Client: The target is a GyrI-like domain-containing protein from Clostridium, with this sequence: MYNKSEKKKEWVTNPFSITGQIQLKKVEEFQVVYIRHTGNYTSLAKEYARLMENLFRAAAKQKLLKADENQVLAMYHDNPEFGKEEQFRTSLCITVPKSCTAKEDGILGVMTIEGGLYNFRFFS

The starting nanobody is: QVQLQQSGGGLVQAGGSLRLSCAASGRTSDLLGYGWFRQAPGKEREFVGGILKIGGFPTYADSVRGRFTISRDDAKATVYLQMNSLKPEDTAVYYCATGTEYYGLDSEESYDIWGQGTQVTVSS

The two are predicted to dock like this:
């Protein structure tokens, strides 16, 4: 979900939970590796297991998985109240531990998230 | 330094249910996920299902999909295999496994630590 400042993008820790509450959380700069999906949320749900398997396998190949240091996040780049559902962009992300170096490959993108205040949606 | 202790097997009539437990002890912080495997007499060991420690859906072999469910209890460091609608062909020794490398949940290469095995016998 965008606002005028990209620093306030919403992060989701469990993208398929039924209910969530939003918390503002100040975070330091961090890096993620990701796989991007374009399409409506029904198609995302159908592909989720495949996308997560590819994400984890590619991250493992780069030696990025440190179980207690990684978080799995989703970023929803589009406002669901506007735009065409088939063009919604979702990034499925794993945080990169500070001890690791990530690089883009044919599967993973890499992006650096600036420090700042972000909305986190938590689902139970 | 991680150990897996299994429990919960036994004899059950076809159509019945059993729940297997696998308790992890030791330093579990580096573990990436858990797998369940089974071996029937005279057959090679086969994947039953698995679950990532962080962020993943459970994955199941086609022969058990819809009948078996994997769940975790993080407070007890325990993973479970709920087996419903059991069939005589489900008779096997069941193993839980875990590890620090990821080559796919269904790949035995992902697992370097194995439980002792639990016999499940399904009578007709």
């Amino acid at each position: 979900m965008y606002n005028k400042s990209e620093k306030k993008k919403e992060w989701v820790t469990n993208p398929f939970s039924i209910t969530g509450q939003i918390q503002l959380k100040k975070v330091e700069e961090f890096q993620v590796v990701y796989i991007r999906h374009t399409g409506n949320y029904t198609s995302l749900a159908k592909e989720y297991a495949r996308l997560m398997e590819n994400l984890f396998r590619a991250a493992a190949k780069q030696k990025l998985l440190k179980a207690d240091e990684n978080q799995v996040l989703a970023m929803y780049h589009d406002n669901p109240e506007f735009g065409k559902e088939e063009q919604f962009r979702t990034s499925l992300c794993i945080t990169v531990p500070k001890s690791c170096t990530a690089k883009e490959d044919g599967i993973l993108g890499v992006m650096t998230i600036e420090g700042g205040l972000y909305n986190f949606r938590f689902f139970s | 330094q991680v150990q897996l202790q299994q429990s919960g097997g036994g004899l059950v009539q076809a159509g019945g249910s059993l729940r297997l437990s696998c308790a992890a002890s030791g330093r579990t912080s580096d573990l990436l996920g858990y797998g369940w495997f089974r071996q029937a007499p005279g057959k090679e060991r086969e994947f039953v299902g698995g679950i990532l420690k962080i962020g993943g859906f459970p994955t199941y072999a086609d022969s058990v999909r819809g009948r078996f469910t994997i769940s975790r209890d993080d407070a007890k460091a325990t993973v479970y295999l709920q087996m419903n609608s059991l069939k005589p062909e489900d008779t096997a020794v069941y193993y839980c496994a875990t590890g620090t490398e990821y080559y796919g949940l269904d790949s035995e290469e992902s697992y370097d630590i194995w439980g002792q095995g639990t016999q499940v016998t399904v009578s007709s």

Consultant: All structures and binding changes here are computed, with designs judged by a structure prediction model's score for the interface rather than by experiment.

Client: Numbering each chain sequentially, the first trial is Gly55Ser/Tyr102Lys/Gly104Glu in the binder. Tyr102, in CDR3, hydrogen-bonds to target Glu53 and lies against Phe56, Arg57 and Ala60. The glycines only graze the target.

Consultant: Predicted binding is about unchanged, so the starting nanobody remains the working design. The pose shifts: Lys102 has no stable contact, while Ser55 meets target Phe56 and Glu104 meets target Ala60 and Lys61. These contacts may offset the lost ring.

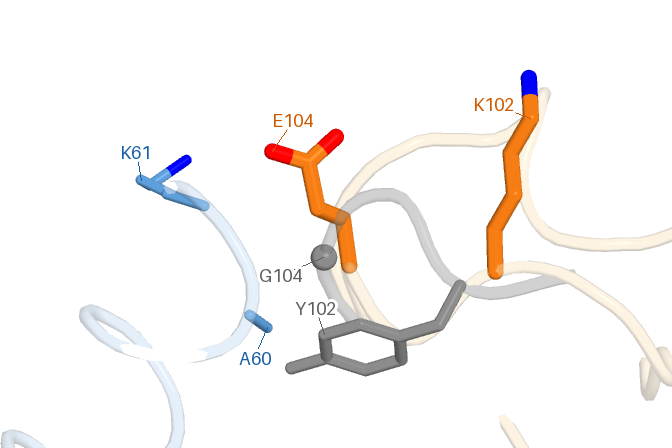
Tyr102Lys/Gly104Glu by target Ala60 and Lys61, with the old binder overlaid on the new pose (old side chains gray, new orange, target blue). Only one of the repeated predictions is pictured each time, with dashes for its possible hydrogen bonds; only those that persist from model to model count as bonds in the text.

Client: What about Leu52Asn/Gly56Asn/Pro58Lys in CDR2? Of these, only Leu52 has a steady contact, with target Phe56.

Consultant: Predicted binding is weaker, and no reliable pose emerges. A polar amide probably suits that aromatic ring less than leucine does, though the swaps aren't separated here.

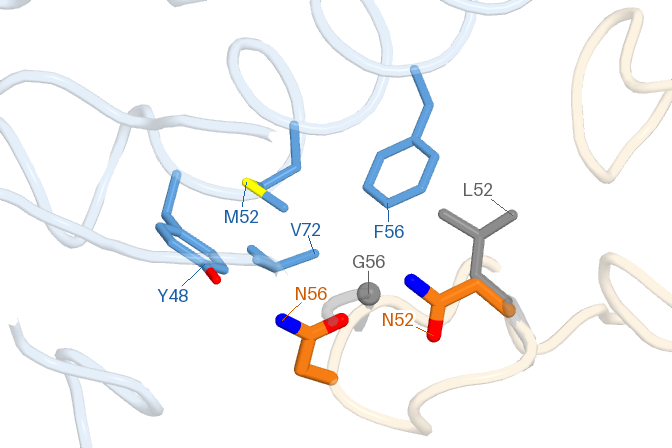
Leu52Asn/Gly56Asn overlaid on the earlier pose, near target Met52 and Phe56.

Client: Ser29, in CDR1, brushes target Ala67 and Asp68. How does Ser29His fare?

Consultant: The predicted effect is neutral, and Ser29 stays. Histidine hydrogen-bonds to target Asp68, but an exposed bond may gain little over bonding to water.

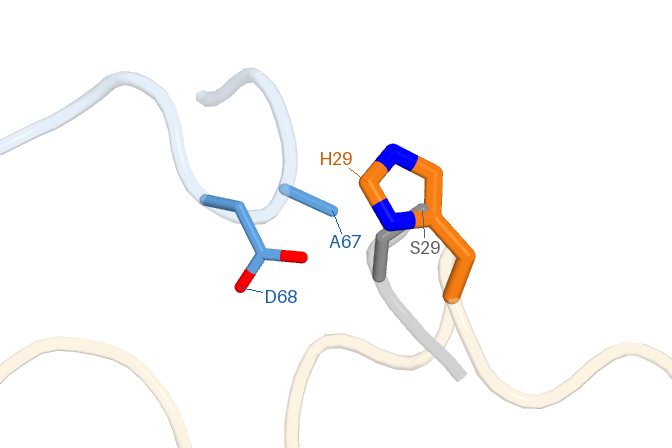
Ser29His beside target Ala67 and Asp68.

Client: And Gly33Val, also in CDR1? The glycine has no lasting contact with the target.

Consultant: It is superior by the score and joins the working design. Valine makes no lasting contact either, so the interface doesn't explain the gain. It might steady the binder's own loop.

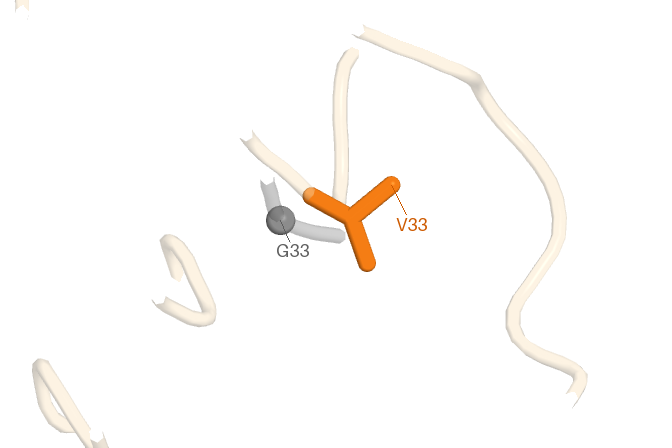
Gly33Val, with no target residue close enough to draw.

Client: Phe57, in CDR2, rests on the target's helical Ala49, Met52 and Glu53. What does Phe57Trp do?

Consultant: It is predicted to weaken binding, so it is dropped. Tryptophan reaches target Tyr48 and keeps Ala49, but loses Met52 and Glu53. The larger ring may not seat well in this version of the loop.

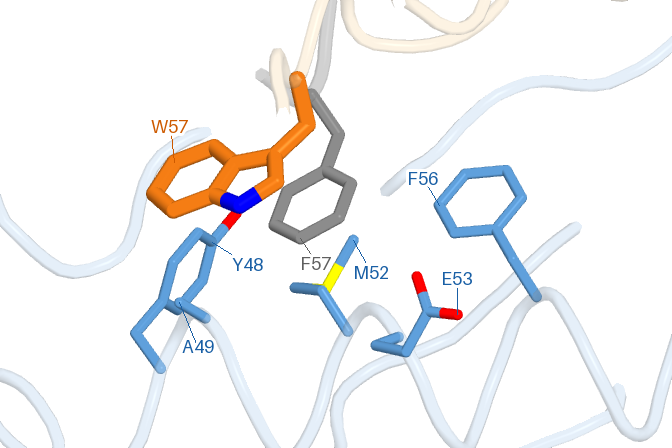
Phe57Trp among target Tyr48, Ala49, Met52 and Glu53.

Client: Next is Ile54Thr. This CDR2 isoleucine sits against target Phe56, Leu65 and Asn70.

Consultant: Predicted binding is reduced, and the binder can't be placed with confidence. Threonine is branched like isoleucine, but likely brings a hydroxyl into a largely nonpolar patch.

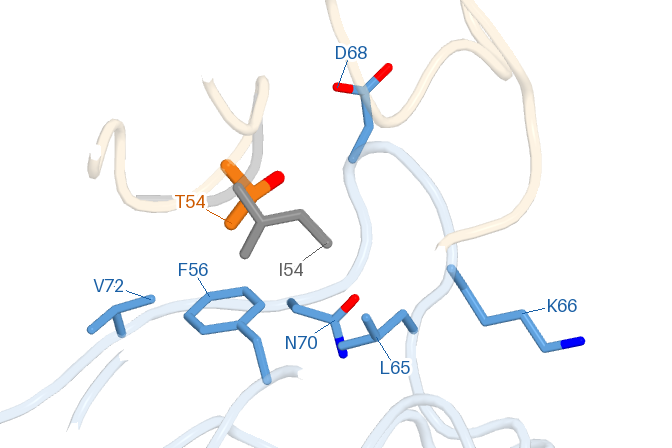
Ile54Thr near target Phe56, Leu65 and Asn70.

Client: How about Gly55Ala/Phe57Tyr/Gly104Tyr? Gly55 skims target Val72, Phe57 contacts Ala49, Met52 and Glu53, and Gly104 skims Glu53 and Arg57.

Consultant: That is far inferior by the score, with no dependable pose. Replacing glycines can crowd an interface or strain a loop, but no single swap can be blamed.

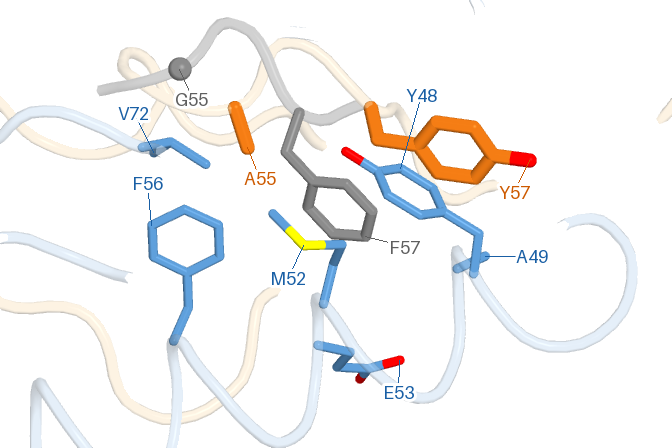
Phe57Tyr/Gly55Ala near target Ala49, Met52, Glu53 and Val72.

Client: What of Gly56Asn alone? That glycine makes no consistent target contact.

Consultant: Predicted binding is improved, and the working design now carries Val33 and Asn56. Asparagine also stays clear of the target, so any benefit is presumably indirect, perhaps through the shape of CDR2. This suggests the earlier triple swap suffered from Leu52Asn or Pro58Lys.

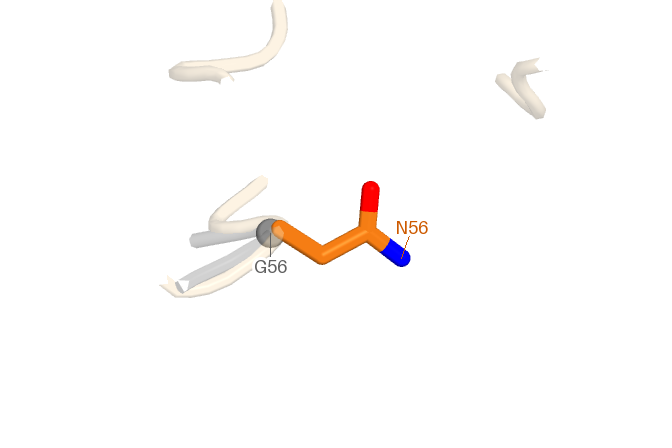
Gly56Asn, with no target residue within drawing range.

Client: Does Ser29Gly matter, given serine's light touch on target Ala67 and Asp68?

Consultant: Predicted binding is essentially the same, so serine stays. Glycine grazes the same residues. With histidine also neutral, this position seems to contribute little.

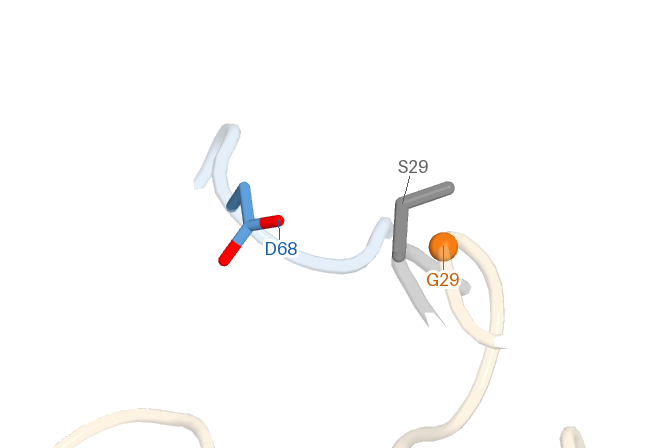
Ser29Gly beside target Asp68.

Client: Leu32, in CDR1, leans on Leu65 and Ala67 in a target loop. What happens with Leu32Ile?

Consultant: The predicted effect is negative. Isoleucine touches the same residues, so the contacts alone give no reason. Branching nearer the backbone may fit less comfortably.

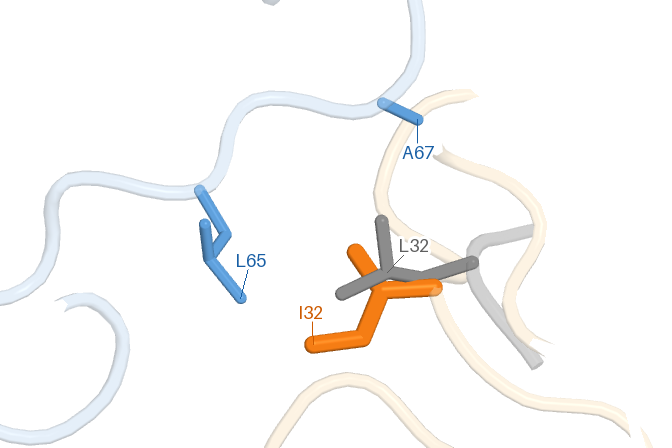
Leu32Ile against target Leu65 and Ala67.

Client: And Ile54Ser, at the isoleucine touching target Phe56, Leu65 and Asn70?

Consultant: Predicted binding is far weaker. Serine hydrogen-bonds to target Asn70 but loses Phe56 and Leu65. The bond apparently can't replace that hydrophobic packing, which fits the threonine result.

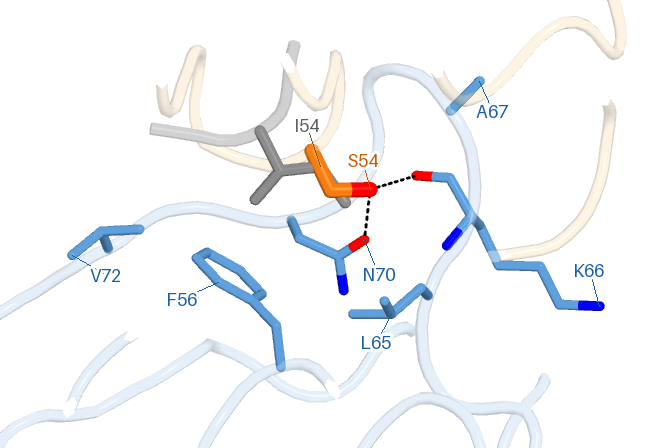
Ile54Ser near target Phe56, Leu65 and Asn70.

Client: Then comes Ser29Tyr/Leu32Val/Gly104Asp. Ser29 brushes target Ala67 and Asp68, Leu32 contacts Leu65 and Ala67, and Gly104 grazes Arg57.

Consultant: Predicted binding is sharply reduced, leaving no trustworthy pose. Valine shares isoleucine's branching and is shorter, so Leu32Val is a plausible contributor, but the other swaps could matter too.

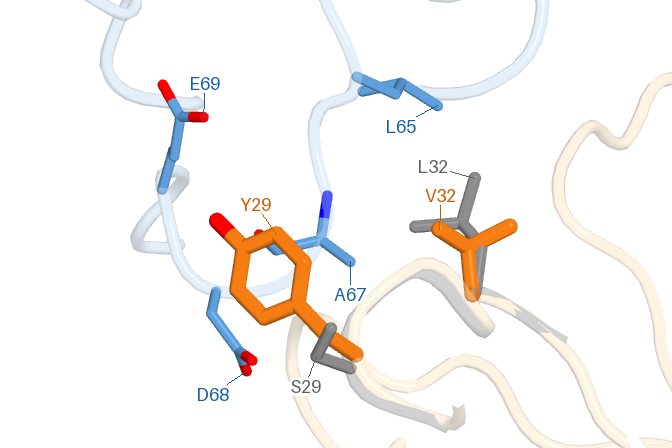
Ser29Tyr/Leu32Val overlaid on the earlier pose, near target Leu65, Ala67 and Asp68.

Client: What about Ile54Leu/Tyr102Phe/Gly104Leu? Ile54 meets target Phe56, Leu65 and Asn70, Tyr102 covers Phe56, Arg57 and Ala60, and Gly104 grazes Arg57.

Consultant: By the score it is much inferior, and its placement is uncertain. The swaps change a branching pattern, remove a hydroxyl and add bulk, and any could be responsible. Hydrophobic character alone seems insufficient.

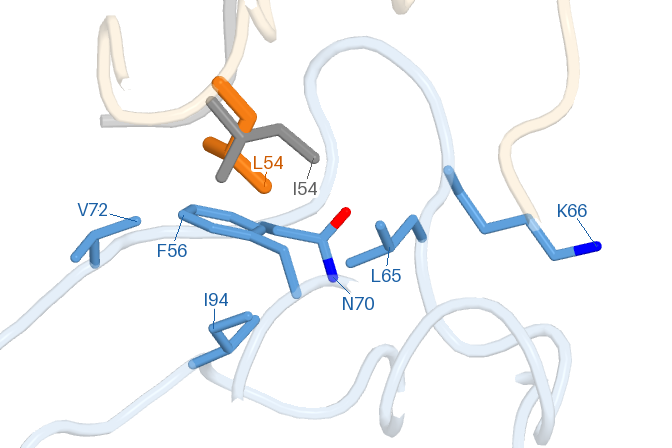
Ile54Leu near target Phe56, Leu65 and Asn70.

Client: How does Ile54Val/Phe57Trp/Pro58Lys do? Ile54 has those same partners, Phe57 now lies on target Ala49, Met52 and Phe56, and Pro58 has no steady contact.

Consultant: It is predicted to strengthen binding greatly, and all three swaps enter the working design. Val54 keeps isoleucine's partners. Trp57 keeps phenylalanine's, adds target Tyr48 and hydrogen-bonds to target Glu53, while Lys58 makes no stable contact.

Tryptophan was unfavorable alone, so context appears to matter. A smaller residue at 54, the loss of proline or the earlier Asn56 may let the ring settle, but no swap can take sole credit. Lysine's acceptability here also makes Leu52Asn the likelier culprit earlier.

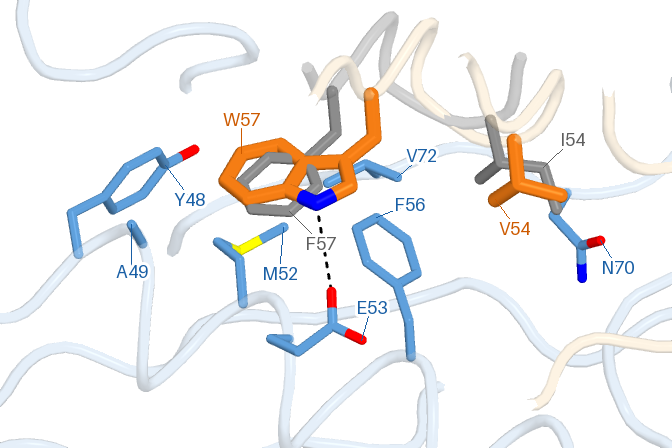
Phe57Trp/Ile54Val by target Tyr48, Met52, Glu53, Phe56 and Asn70.

Client: Next is Lys53Arg/Gly55Leu/Tyr102Trp. Lys53 forms a salt bridge with target Asp68, and Gly55 skims Val72. Tyr102 hydrogen-bonds to target Glu53 and touches Phe56, Arg57, Ala60 and Leu65.

Consultant: The predicted effect is strongly negative. Arg53 keeps the salt bridge and adds target Ala67, and Leu55 presses on target Val72. Trp102 stays on the helix but loses the hydrogen bond and target Leu65. Those losses, or crowding from the larger side chains, may outweigh the added contacts.

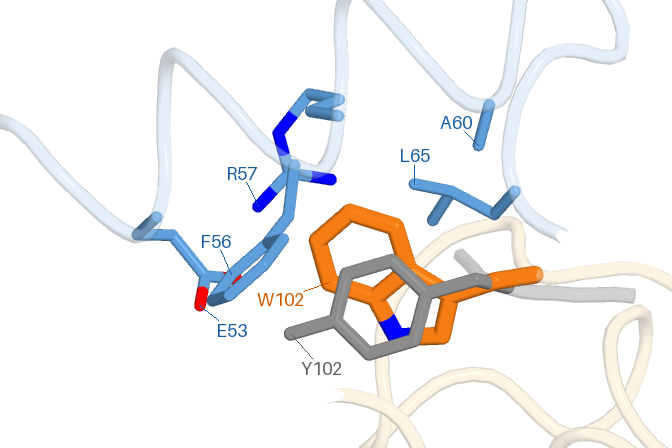
Tyr102Trp by target Glu53, Phe56, Arg57, Ala60 and Leu65.

Client: And Val54Ser? The valine nestles against target Phe56, Leu65 and Asn70.

Consultant: Predicted binding is much weaker. Ser54 holds no stable contact. Elsewhere, binder Asn56 meets target Val72, and binder Glu101 loses its salt bridge to target Lys63. Removing this nonpolar anchor seems to unsettle the wider interface.

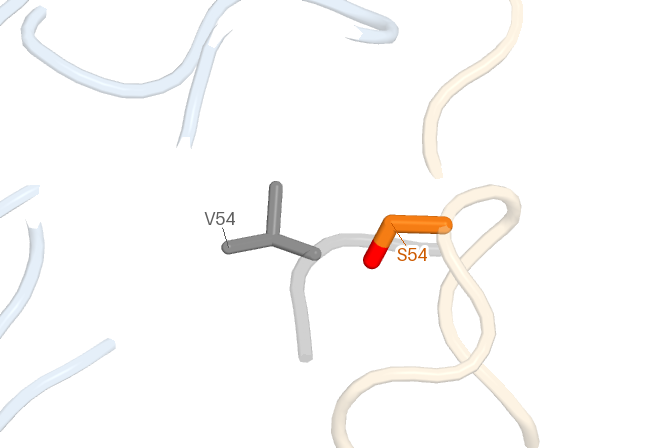
Val54Ser, with the old binder overlaid on the new pose and no target residue near enough to draw.

Client: Which design is best overall?

Consultant: The one carrying Gly33Val/Ile54Val/Gly56Asn/Phe57Trp/Pro58Lys. It is far superior to the start by the score, and its interface is predicted with confidence: QVQLQQSGGGLVQAGGSLRLSCAASGRTSDLLVYGWFRQAPGKEREFVGGILKVGNWKTYADSVRGRFTISRDDAKATVYLQMNSLKPEDTAVYYCATGTEYYGLDSEESYDIWGQGTQVTVSS

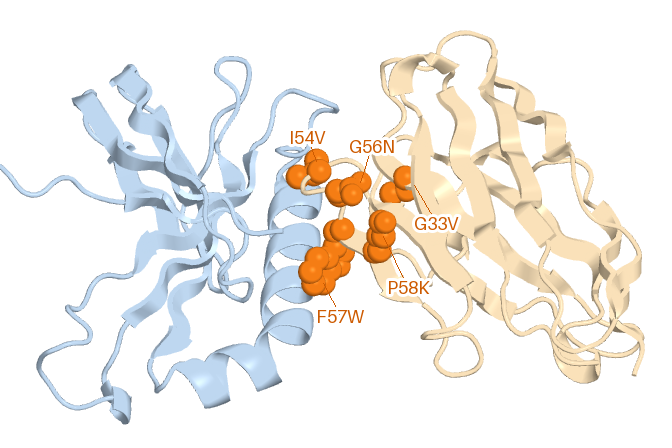
The final complex, with the target pale blue, the binder pale orange and changed side chains as orange spheres.

Client: So what does this target want from a binder?

Consultant: The predictions favor hydrophobic cover around target Phe56 and Leu65. That means leucine at binder 52 against Phe56, leucine at 32 against the Leu65 to Ala67 loop, and a branched nonpolar residue, valine or isoleucine, at 54.

They also favor aromatic rings that can donate a hydrogen bond to target Glu53: Tyr102, and Trp57 when accompanied by the other CDR2 swaps. Around these, the best model pairs binder Lys53 with target Asp68, binder Glu101 with target Lys63, and the backbone of binder Tyr103 with target Arg57. Val33 and Asn56 are favored without steady contacts, while position 29 accepts histidine or glycine.

The predictions argue against polar residues at binder 54 and isoleucine at 32. They also suggest caution with a polar residue at 52 or added bulk at 55 and 104, though those appear only in combined swaps.